# Shaping a minibinder against serine acetyltransferase

The target, serine acetyltransferase from Flavobacteriaceae: MWKIIQADCKRHGNKNFFLLFFTNPILRFSVLFRLNQKLSRFNPLLYFFRVWFKNLKQKYNLQIPIYTKIGKGFLLNHYGGIVINQHVVVGENCNVSQGVTLGNVSRGKLKGTPTIGDRVWIGANAVVVGNIKIGNDVLIAPLSYVNFDIPDNAVVAGNPAVIINYNTSAGYLKNLI

The starting design, a helical minibinder of 78 residues: MNLNEEERQEAIKINAEFLNENLGIEEDKALQFGAIILDAQMKYPDKSPDEIIQKILEAMKATGLLQELEENYERSLQ

The two are predicted to dock like this:
Amino acid sequence: MWKIIQADCKRHGNKNFFLLFFTNPILRFSVLFRLNQKLSRFNPLLYFFRVWFKNLKQKYNLQIPIYTKIGKGFLLNHYGGIVINQHVVVGENCNVSQGVTLGNVSRGKLKGTPTIGDRVWIGANAVVVGNIKIGNDVLIAPLSYVNFDIPDNAVVAGNPAVIINYNTSAGYLKNLI
Amino acid sequence: MNLNEEERQEAIKINAEFLNENLGIEEDKALQFGAIILDAQMKYPDKSPDEIIQKILEAMKATGLLQELEENYERSLQ
């Protein structure tokens, strides 16, 4: 657990971890998300950490279920209006912006949820849905609607999204682990 | 929550073990931190989680625990 929390903290620059935890809601989300996955339901102190995490998610409008599979080095660019379905898988060193939906499709060929690779940067208000695979080193531009497989290194934009080029997510991700 | 002294000591141990296992905080500092967390919860039962968190931060600053934990964290990065 500690190595995962340190990896998440590195994405913020590895300075003043304890002070930043109490003052930065984005780092606090990451820490509480990881800690709450390890809390026993029989621990009498579980209530405080669960209430704290629930309050933070409500305050900052973060609909990210406690057991969502999210790799180390996860960074929210900004909080607000983020929805991630419980069955979504997110790789390592990913960034998710405000207003992003990583969502379920309930019927048809794409029924299910996305699997997101490593080092993916997802821009504000992008919508990524369905049983699709997003490759590694992908940049999803703001306001994109993505419902198809994205190969490694692709930059995608638009509604519906199209592949613009293969210039990767390089330059958008900071303090990688 | 109203705890007698025996129950309080057990809760502090549970907090400390959790902090030690998941944040890598040394046992004696984890006991200090765990006690601060528990005592803030008990002292301010009608306050929001955000208000209780600020009380915890204030106590950690006042006791020097915050500085000790930050120094240990910085050392752990080397």
């Amino acid at each position: 657990m500690w190595k995962i929390i340190q990896a998440d903290c590195k994405r913020h620059g590895n300075k003043n971890f304890f002070l930043l935890f109490f003052t930065n809601p984005i780092l606090r989300f990451s820490v509480l998300f990881r800690l709450n996955q390890k809390l026993s339901r029989f621990n009498p102190l579980l209530y405080f950490f669960r209430v704290w995490f629930k309050n933070l998610k409500q305050k900052y409008n973060l609909q990210i279920p406690i057991y969502t599979k999210i790799g180390k080095g996860f960074l929210l660019n900004h909080y607000g209006g983020i929805v991630i379905n419980q069955h979504v898988v997110v790789g390592e060193n990913c960034n998710v912006s405000q207003g992003v939906t990583l969502g379920n499709v309930s019927r048809g060929k794409l029924k299910g949820t996305p699997t997101i690779g490593d080092r993916v940067w997802i821009g504000a208000n992008a919508v990524v849905v369905g049983n699709i695979k997003i490759g590694n080193d992908v940049l999803i531009a703001p306001l994109s609607y993505v419902n198809f497989d994205i190969p490694d290194n692709a930059v995608v934009a638009g509604n519906p999204a199209v592949i613009i080029n293969y210039n990767t997510s390089a330059g958008y991700l900071k303090n990688l682990i | 929550m109203n705890l007698n002294e025996e129950e309080r000591q057990e809760a502090i141990k549970i907090n400390a073990e959790f902090l030690n296992e998941n944040l890598g905080i040394e046992e004696d500092k984890a006991l200090q931190f765990g006690a601060i967390i528990l005592d803030a919860q008990m002292k301010y039962p009608d306050k929001s989680p955000d208000e209780i968190i600020q009380k915890i931060l204030e106590a950690m600053k006042a006791t020097g625990l915050l500085q000790e934990l930050e120094e240990n964290y910085e050392r752990s990065l080397q």

The site is largely helical and hydrophobic. The binder's first helix lies against target Trp2, Leu35, Leu39 and Phe49, its middle helices meet target Phe22, Phe48 and Trp52, and its fourth helix reaches the stretch from target Asn14 to Leu19. Both chains have a Phe18, and both of these lie in the interface.

Every structure here is a computed model, and every binding outcome is a prediction from such models, not a measurement. Each candidate is made from, and compared with, the working design, meaning the best one so far.

## Around the target's Phe18 and Trp2

What happens when binder Met60 goes to Leu and Leu66 to Gly?

Predicted binding is weaker, so neither mutation is kept. In the third helix, Leu60 rests on target Phe22 as methionine does. In the fourth, glycine has no side chain to replace the contact of Leu66 with target Phe18, and binder Ile25 loses that ring too. Uncovering the ring is the likelier cause, although the two mutations are not tested separately.

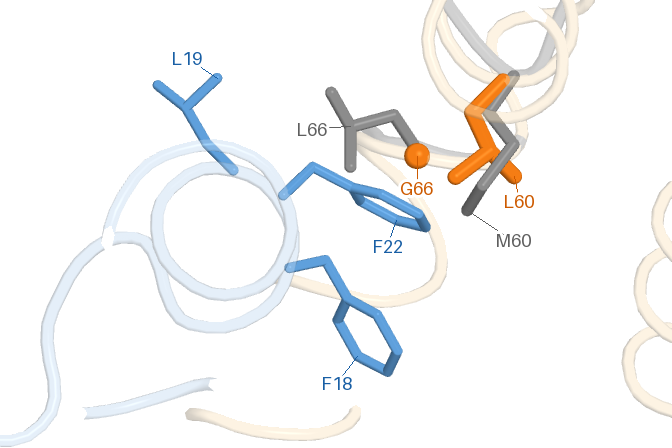
Met60 to Leu and Leu66 to Gly near target Phe18, Leu19 and Phe22, with old side chains in gray, new ones in orange and target residues in blue. Dashes in these pictures mark polar contacts in a single prediction; the description keeps to bonds found in a majority of the models.

How does the binder fare with Gly24 to Asp and Tyr73 to Trp?

Predicted binding is about the same, and the working design stays. In the loop after the first helix, Asp24 leans on target Trp2, which glycine only grazes. Trp73 keeps the tyrosine's contacts with target Trp2, Cys9 and Phe17 and adds Gln6, but gives up the hydrogen bond to Asn14. The gains and losses may simply cancel.

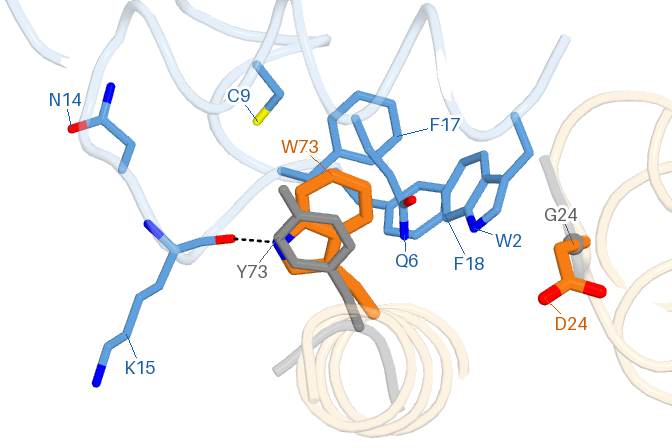
Tyr73 to Trp and Gly24 to Asp with target Trp2, Gln6, Cys9, Asn14 and Phe17.

## The first and fourth helices

What about binder Asn22 to Trp together with Leu66 to Gln?

The pair is predicted to destabilize the complex greatly and is dropped. No reliable bound arrangement emerges, so any explanation must rest on the old contacts. Asn22 sits against target Met1 and Leu35, where tryptophan may be too bulky, while glutamine would offer target Phe18 a polar neighbor in place of a hydrophobic one.

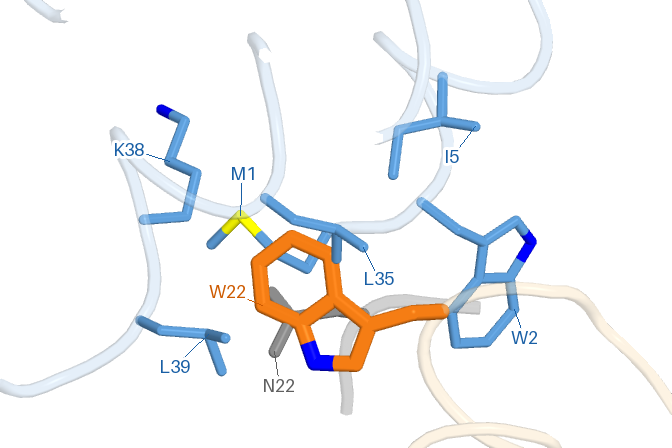
Asn22 to Trp among target Met1, Trp2, Leu35 and Lys38.

What follows from changing binder Phe18 to Leu and Glu70 to Gly?

Predicted binding is far weaker. The candidate cannot be placed with confidence and is set aside. In the working design, the binder's Phe18 fills a hydrophobic patch of target Leu35, Leu39 and Phe49, which leucine would probably cover less fully. Glu70 hydrogen-bonds to the backbone of target Phe17, Phe18 and Leu19 at the start of a helix, where exposed amide groups suit a carboxylate. Glycine has no such group.

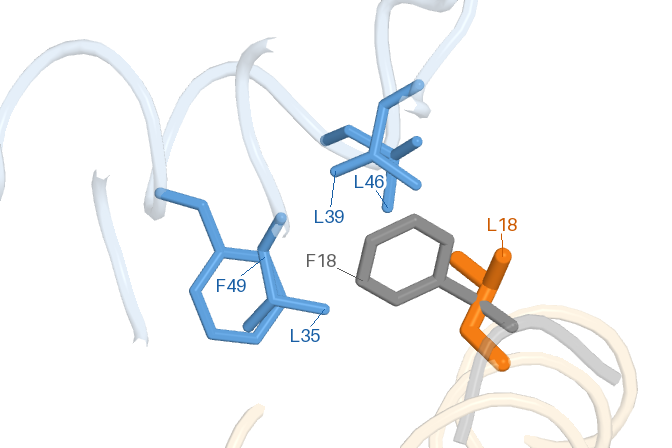
Binder Phe18 to Leu beside target Leu35, Leu39, Leu46 and Phe49.

How do binder Ile14 to His and Glu70 to Arg compare?

They are predicted to destabilize the complex severely, leaving its geometry uncertain, and are not kept. Ile14 only brushes target Asn43 and Leu45, so its contacts explain little. Arginine would bring a positive charge to the positively polarized end of the target helix, a plausible mismatch.

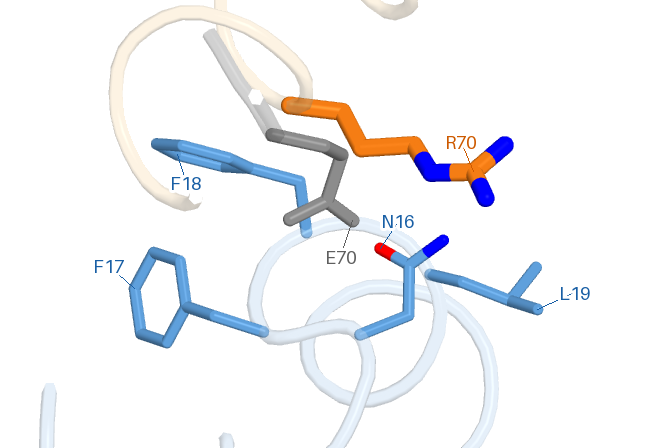
Glu70 to Arg next to target Asn16, Phe17, Phe18 and Leu19.

What if binder Asn22 and Leu69 both go to His?

Much weaker binding is predicted, and the working design stands. Without a dependable model of this complex, the cause is a guess: one histidine may crowd target Met1 and Leu35, and the other may be too polar to replace leucine against target Phe18.

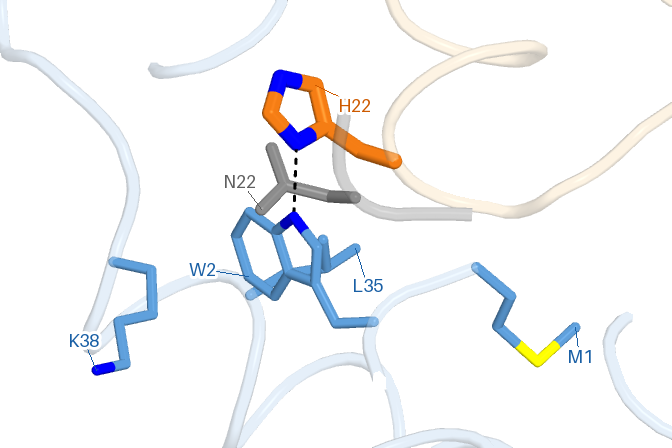
Asn22 to His near target Met1, Trp2, Leu35 and Lys38.

What comes of combining binder Ile14 to Val, Met60 to Leu and Glu70 to Ile?

Predicted binding is stronger, and this candidate becomes the working design. Val14 stays at the fringe, near target Asn43 and Pro44, and Leu60 retains target Phe22. Ile70 gives up the glutamate's hydrogen bonds, but lies against target Asn16, Phe18 and Leu19 and bonds to Asn16 through its own backbone.

Elsewhere, binder Phe18 reaches target Leu45, and binder Asn22 trades its contact with target Met1 for hydrogen bonds to Lys38 and the Trp2 backbone. Binder Leu23 loses target Trp2 and Ile5. The benefit may come from this wider resettling, and no single mutation can be credited.

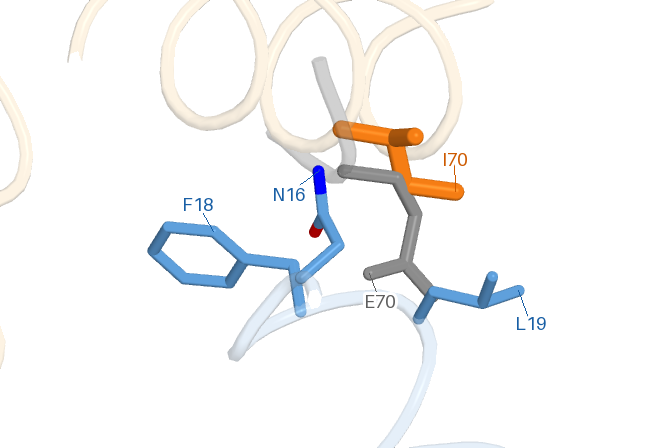
Glu70 to Ile with target Asn16, Phe18 and Leu19, the old binder superimposed on the new pose.

## The third helix and the tip of the fourth

How does the binder respond to Pro49 to Tyr with Asp50 to Asn?

Its predicted binding is far weaker, with no trustworthy placement, so both mutations are discarded. In the working design, Pro49 touches target Val51 and Asp50 hydrogen-bonds to target Asn55. Proline and aspartate both suit the first turn of a helix, so replacing them may disturb the third helix as well as its contacts.

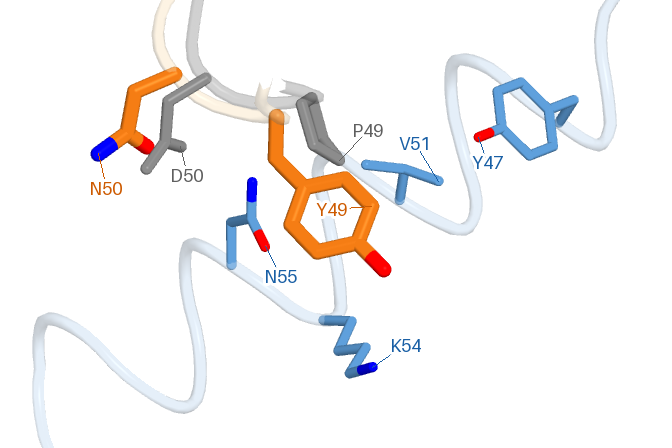
Pro49 to Tyr and Asp50 to Asn near target Tyr47, Val51, Lys54 and Asn55, the candidate overlaid on the earlier pose.

And binder Ile56 to Tyr with Ile70 to His?

This combination is predicted to destabilize the complex sharply and is not carried forward. Ile56 meets target Phe48, and Ile70 meets target Asn16, Phe18 and Leu19. Larger, more polar rings may fit these mostly hydrophobic surfaces poorly, though the model is too uncertain to show new contacts.

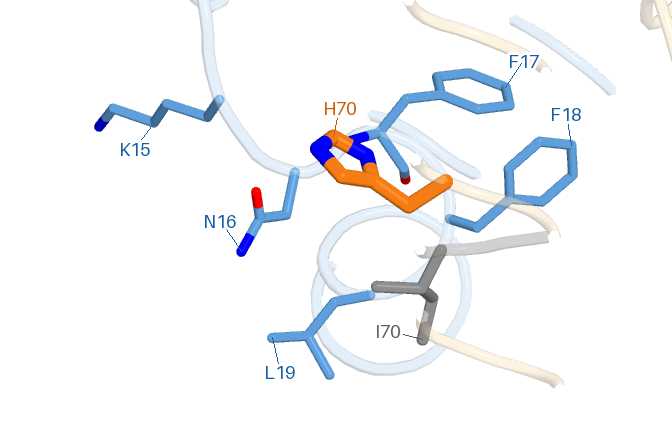
Ile70 to His beside the target stretch from Lys15 to Leu19.

What do binder Ile70 to Leu and Tyr73 to Met do?

They make predicted binding much weaker and are rejected. No clear binding mode remains. Methionine would remove the flat ring that Tyr73 now lays against target Asn16, Phe17 and Phe18, and leucine branches differently from isoleucine. Both residues remain hydrophobic, which suggests that shape matters here.

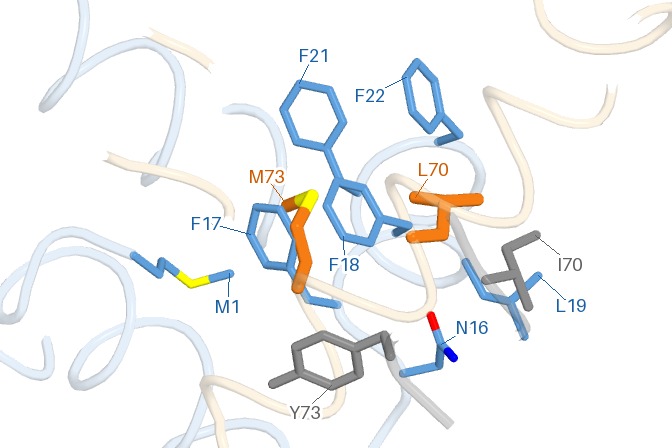
Tyr73 to Met and Ile70 to Leu near target Asn16, Phe17, Phe18 and Leu19, the candidate overlaid on the earlier pose.

Where does binder Pro49 to Phe with Leu69 to Ile lead?

To far weaker predicted binding, so the working design is unchanged. The candidate finds no convincing position on the target. As with tyrosine, a large ring at position 49 may not fit beside target Val51, but isoleucine could also spoil the contact of Leu69 with target Phe18.

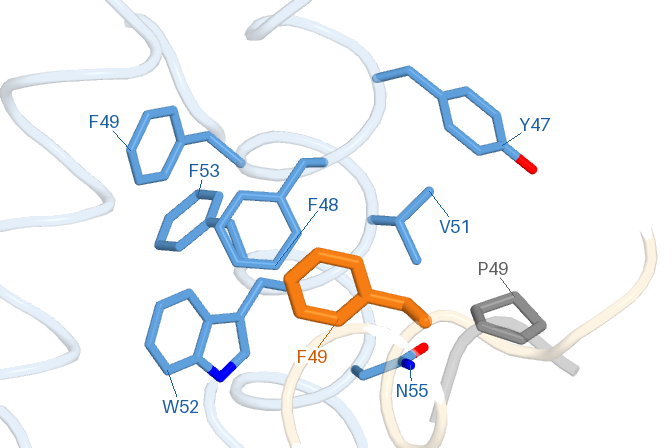
Pro49 to Phe near target Phe48, Val51, Trp52 and Asn55, the candidate overlaid on the earlier pose.

## The first helix and its loop

What is the effect of Gly24 to Trp and Ile25 to Tyr in the binder's loop?

The mutations are predicted to destabilize the complex greatly and are dropped. Gly24 scarcely meets target Met1, while Ile25 helps cover target Phe18. Since aspartate appears tolerated at position 24, glycine itself is probably not essential. Two bulky rings in a short loop are a likelier problem, though no reliable structure confirms it.

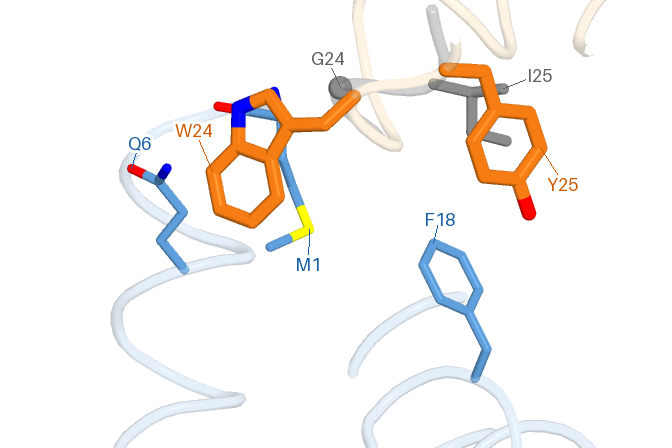
Gly24 to Trp and Ile25 to Tyr with target Met1, Gln6 and Phe18.

How about binder Asn15 to Phe, Glu21 to Ser and Leu69 to Tyr?

Predicted binding is much weaker, the placement is unresolved, and none is kept. Asn15 lies on target Leu45, and Glu21 only skims target Met1 and Trp2. Histidine, isoleucine and tyrosine at position 69 all accompany large losses, hinting that leucine fits target Phe18 best, but each comes with other mutations.

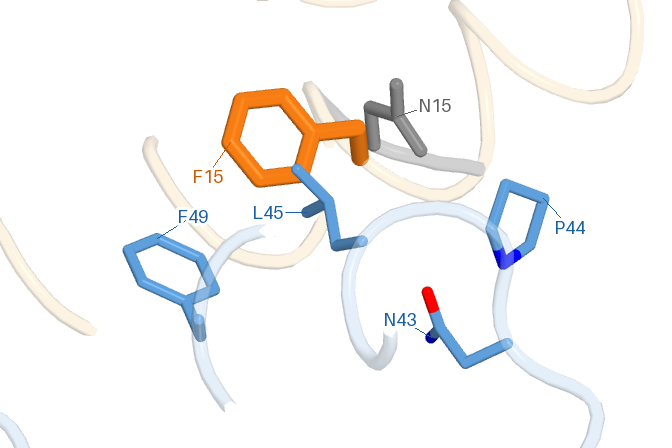
Asn15 to Phe near target Asn43, Pro44, Leu45 and Phe49, the candidate overlaid on the earlier pose.

## Facing the target's Trp52, Leu45 and Phe18

What happens with binder Lys43 to Glu and Ile53 to Gly?

Predicted binding is far stronger, and both mutations enter the working design. Position 43, in the second helix, makes no lasting target contact with either side chain. Ile53 presses on target Phe48 and Trp52, whereas Gly53 only grazes Phe22 and Trp52.

The binder also shifts. Its Ala11 and Val14 take over target Leu45 from its Asn15 and Phe18, its Phe18 gains target Leu46, and its Asn22 loses the hydrogen bond to target Lys38. Removing bulk may let the binder seat better against the target's aromatic rings, although the charge reversal could contribute too.

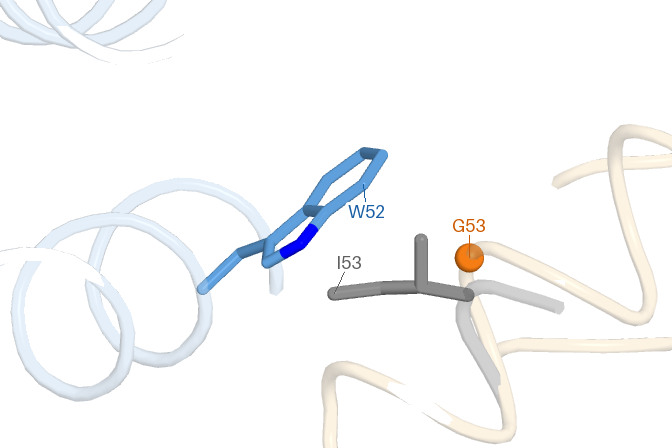
Ile53 to Gly opposite target Trp52, the old binder superimposed on the new pose.

What if binder Leu38 goes to Ile and Ile70 to Glu?

The pair is predicted to stabilize the complex and is kept. Ile38 lightly touches target Leu45, where leucine has no steady contact. Glu70 again hydrogen-bonds to the backbone of target Phe17, Phe18 and Leu19. Binder Phe33 gains target Phe18 and Phe22, and binder Asn15 replaces Gln41 in bonding to the backbone of target Leu45. Capping the target helix plausibly helps, but the opposite mutation is part of an earlier gain, so the preference at position 70 may depend on its surroundings.

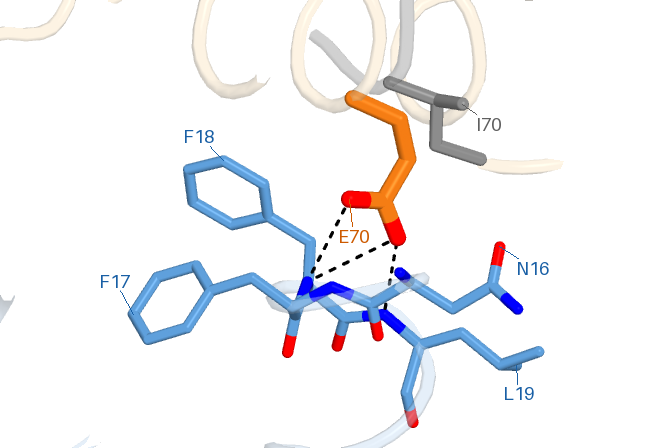
Ile70 to Glu next to target Asn16, Phe17, Phe18 and Leu19.

## The interface as a whole

That candidate is the best overall, with far stronger predicted binding than the start and a confidently modeled interface. It carries Ile14 to Val, Leu38 to Ile, Lys43 to Glu, Ile53 to Gly and Met60 to Leu.

Its sequence: MNLNEEERQEAIKVNAEFLNENLGIEEDKALQFGAIIIDAQMEYPDKSPDEIGQKILEALKATGLLQELEENYERSLQ

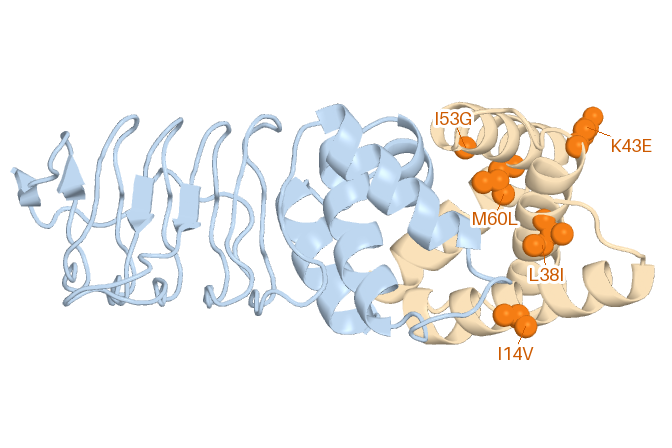
The whole final complex, with the target in pale blue, the binder in pale orange and side chains that differ from the start as orange spheres.

The predictions favor close-fitting hydrophobic cover for this target. Binder Phe18 supplies a ring for the patch around target Leu35, Leu39 and Phe49. Binder Ile25, Phe33, Leu66 and Leu69 surround target Phe18, while binder Ile56, Leu57 and Leu60 cover target Phe22. Opposite target Trp52, they favor glycine at binder position 53, at least alongside Glu43.

At the edges, they favor a binder with compact Asn22, Pro49 and Asp50 opening the third helix (the aspartate pairs with target Lys59), and an aromatic ring at position 73. Glu70 caps the target helix, though isoleucine also serves there. They disfavor candidates that put bulky rings at binder positions 22, 25, 49 or 56, or that replace the leucines at 66 and 69. Because every candidate combines mutations, each of these preferences remains an inference.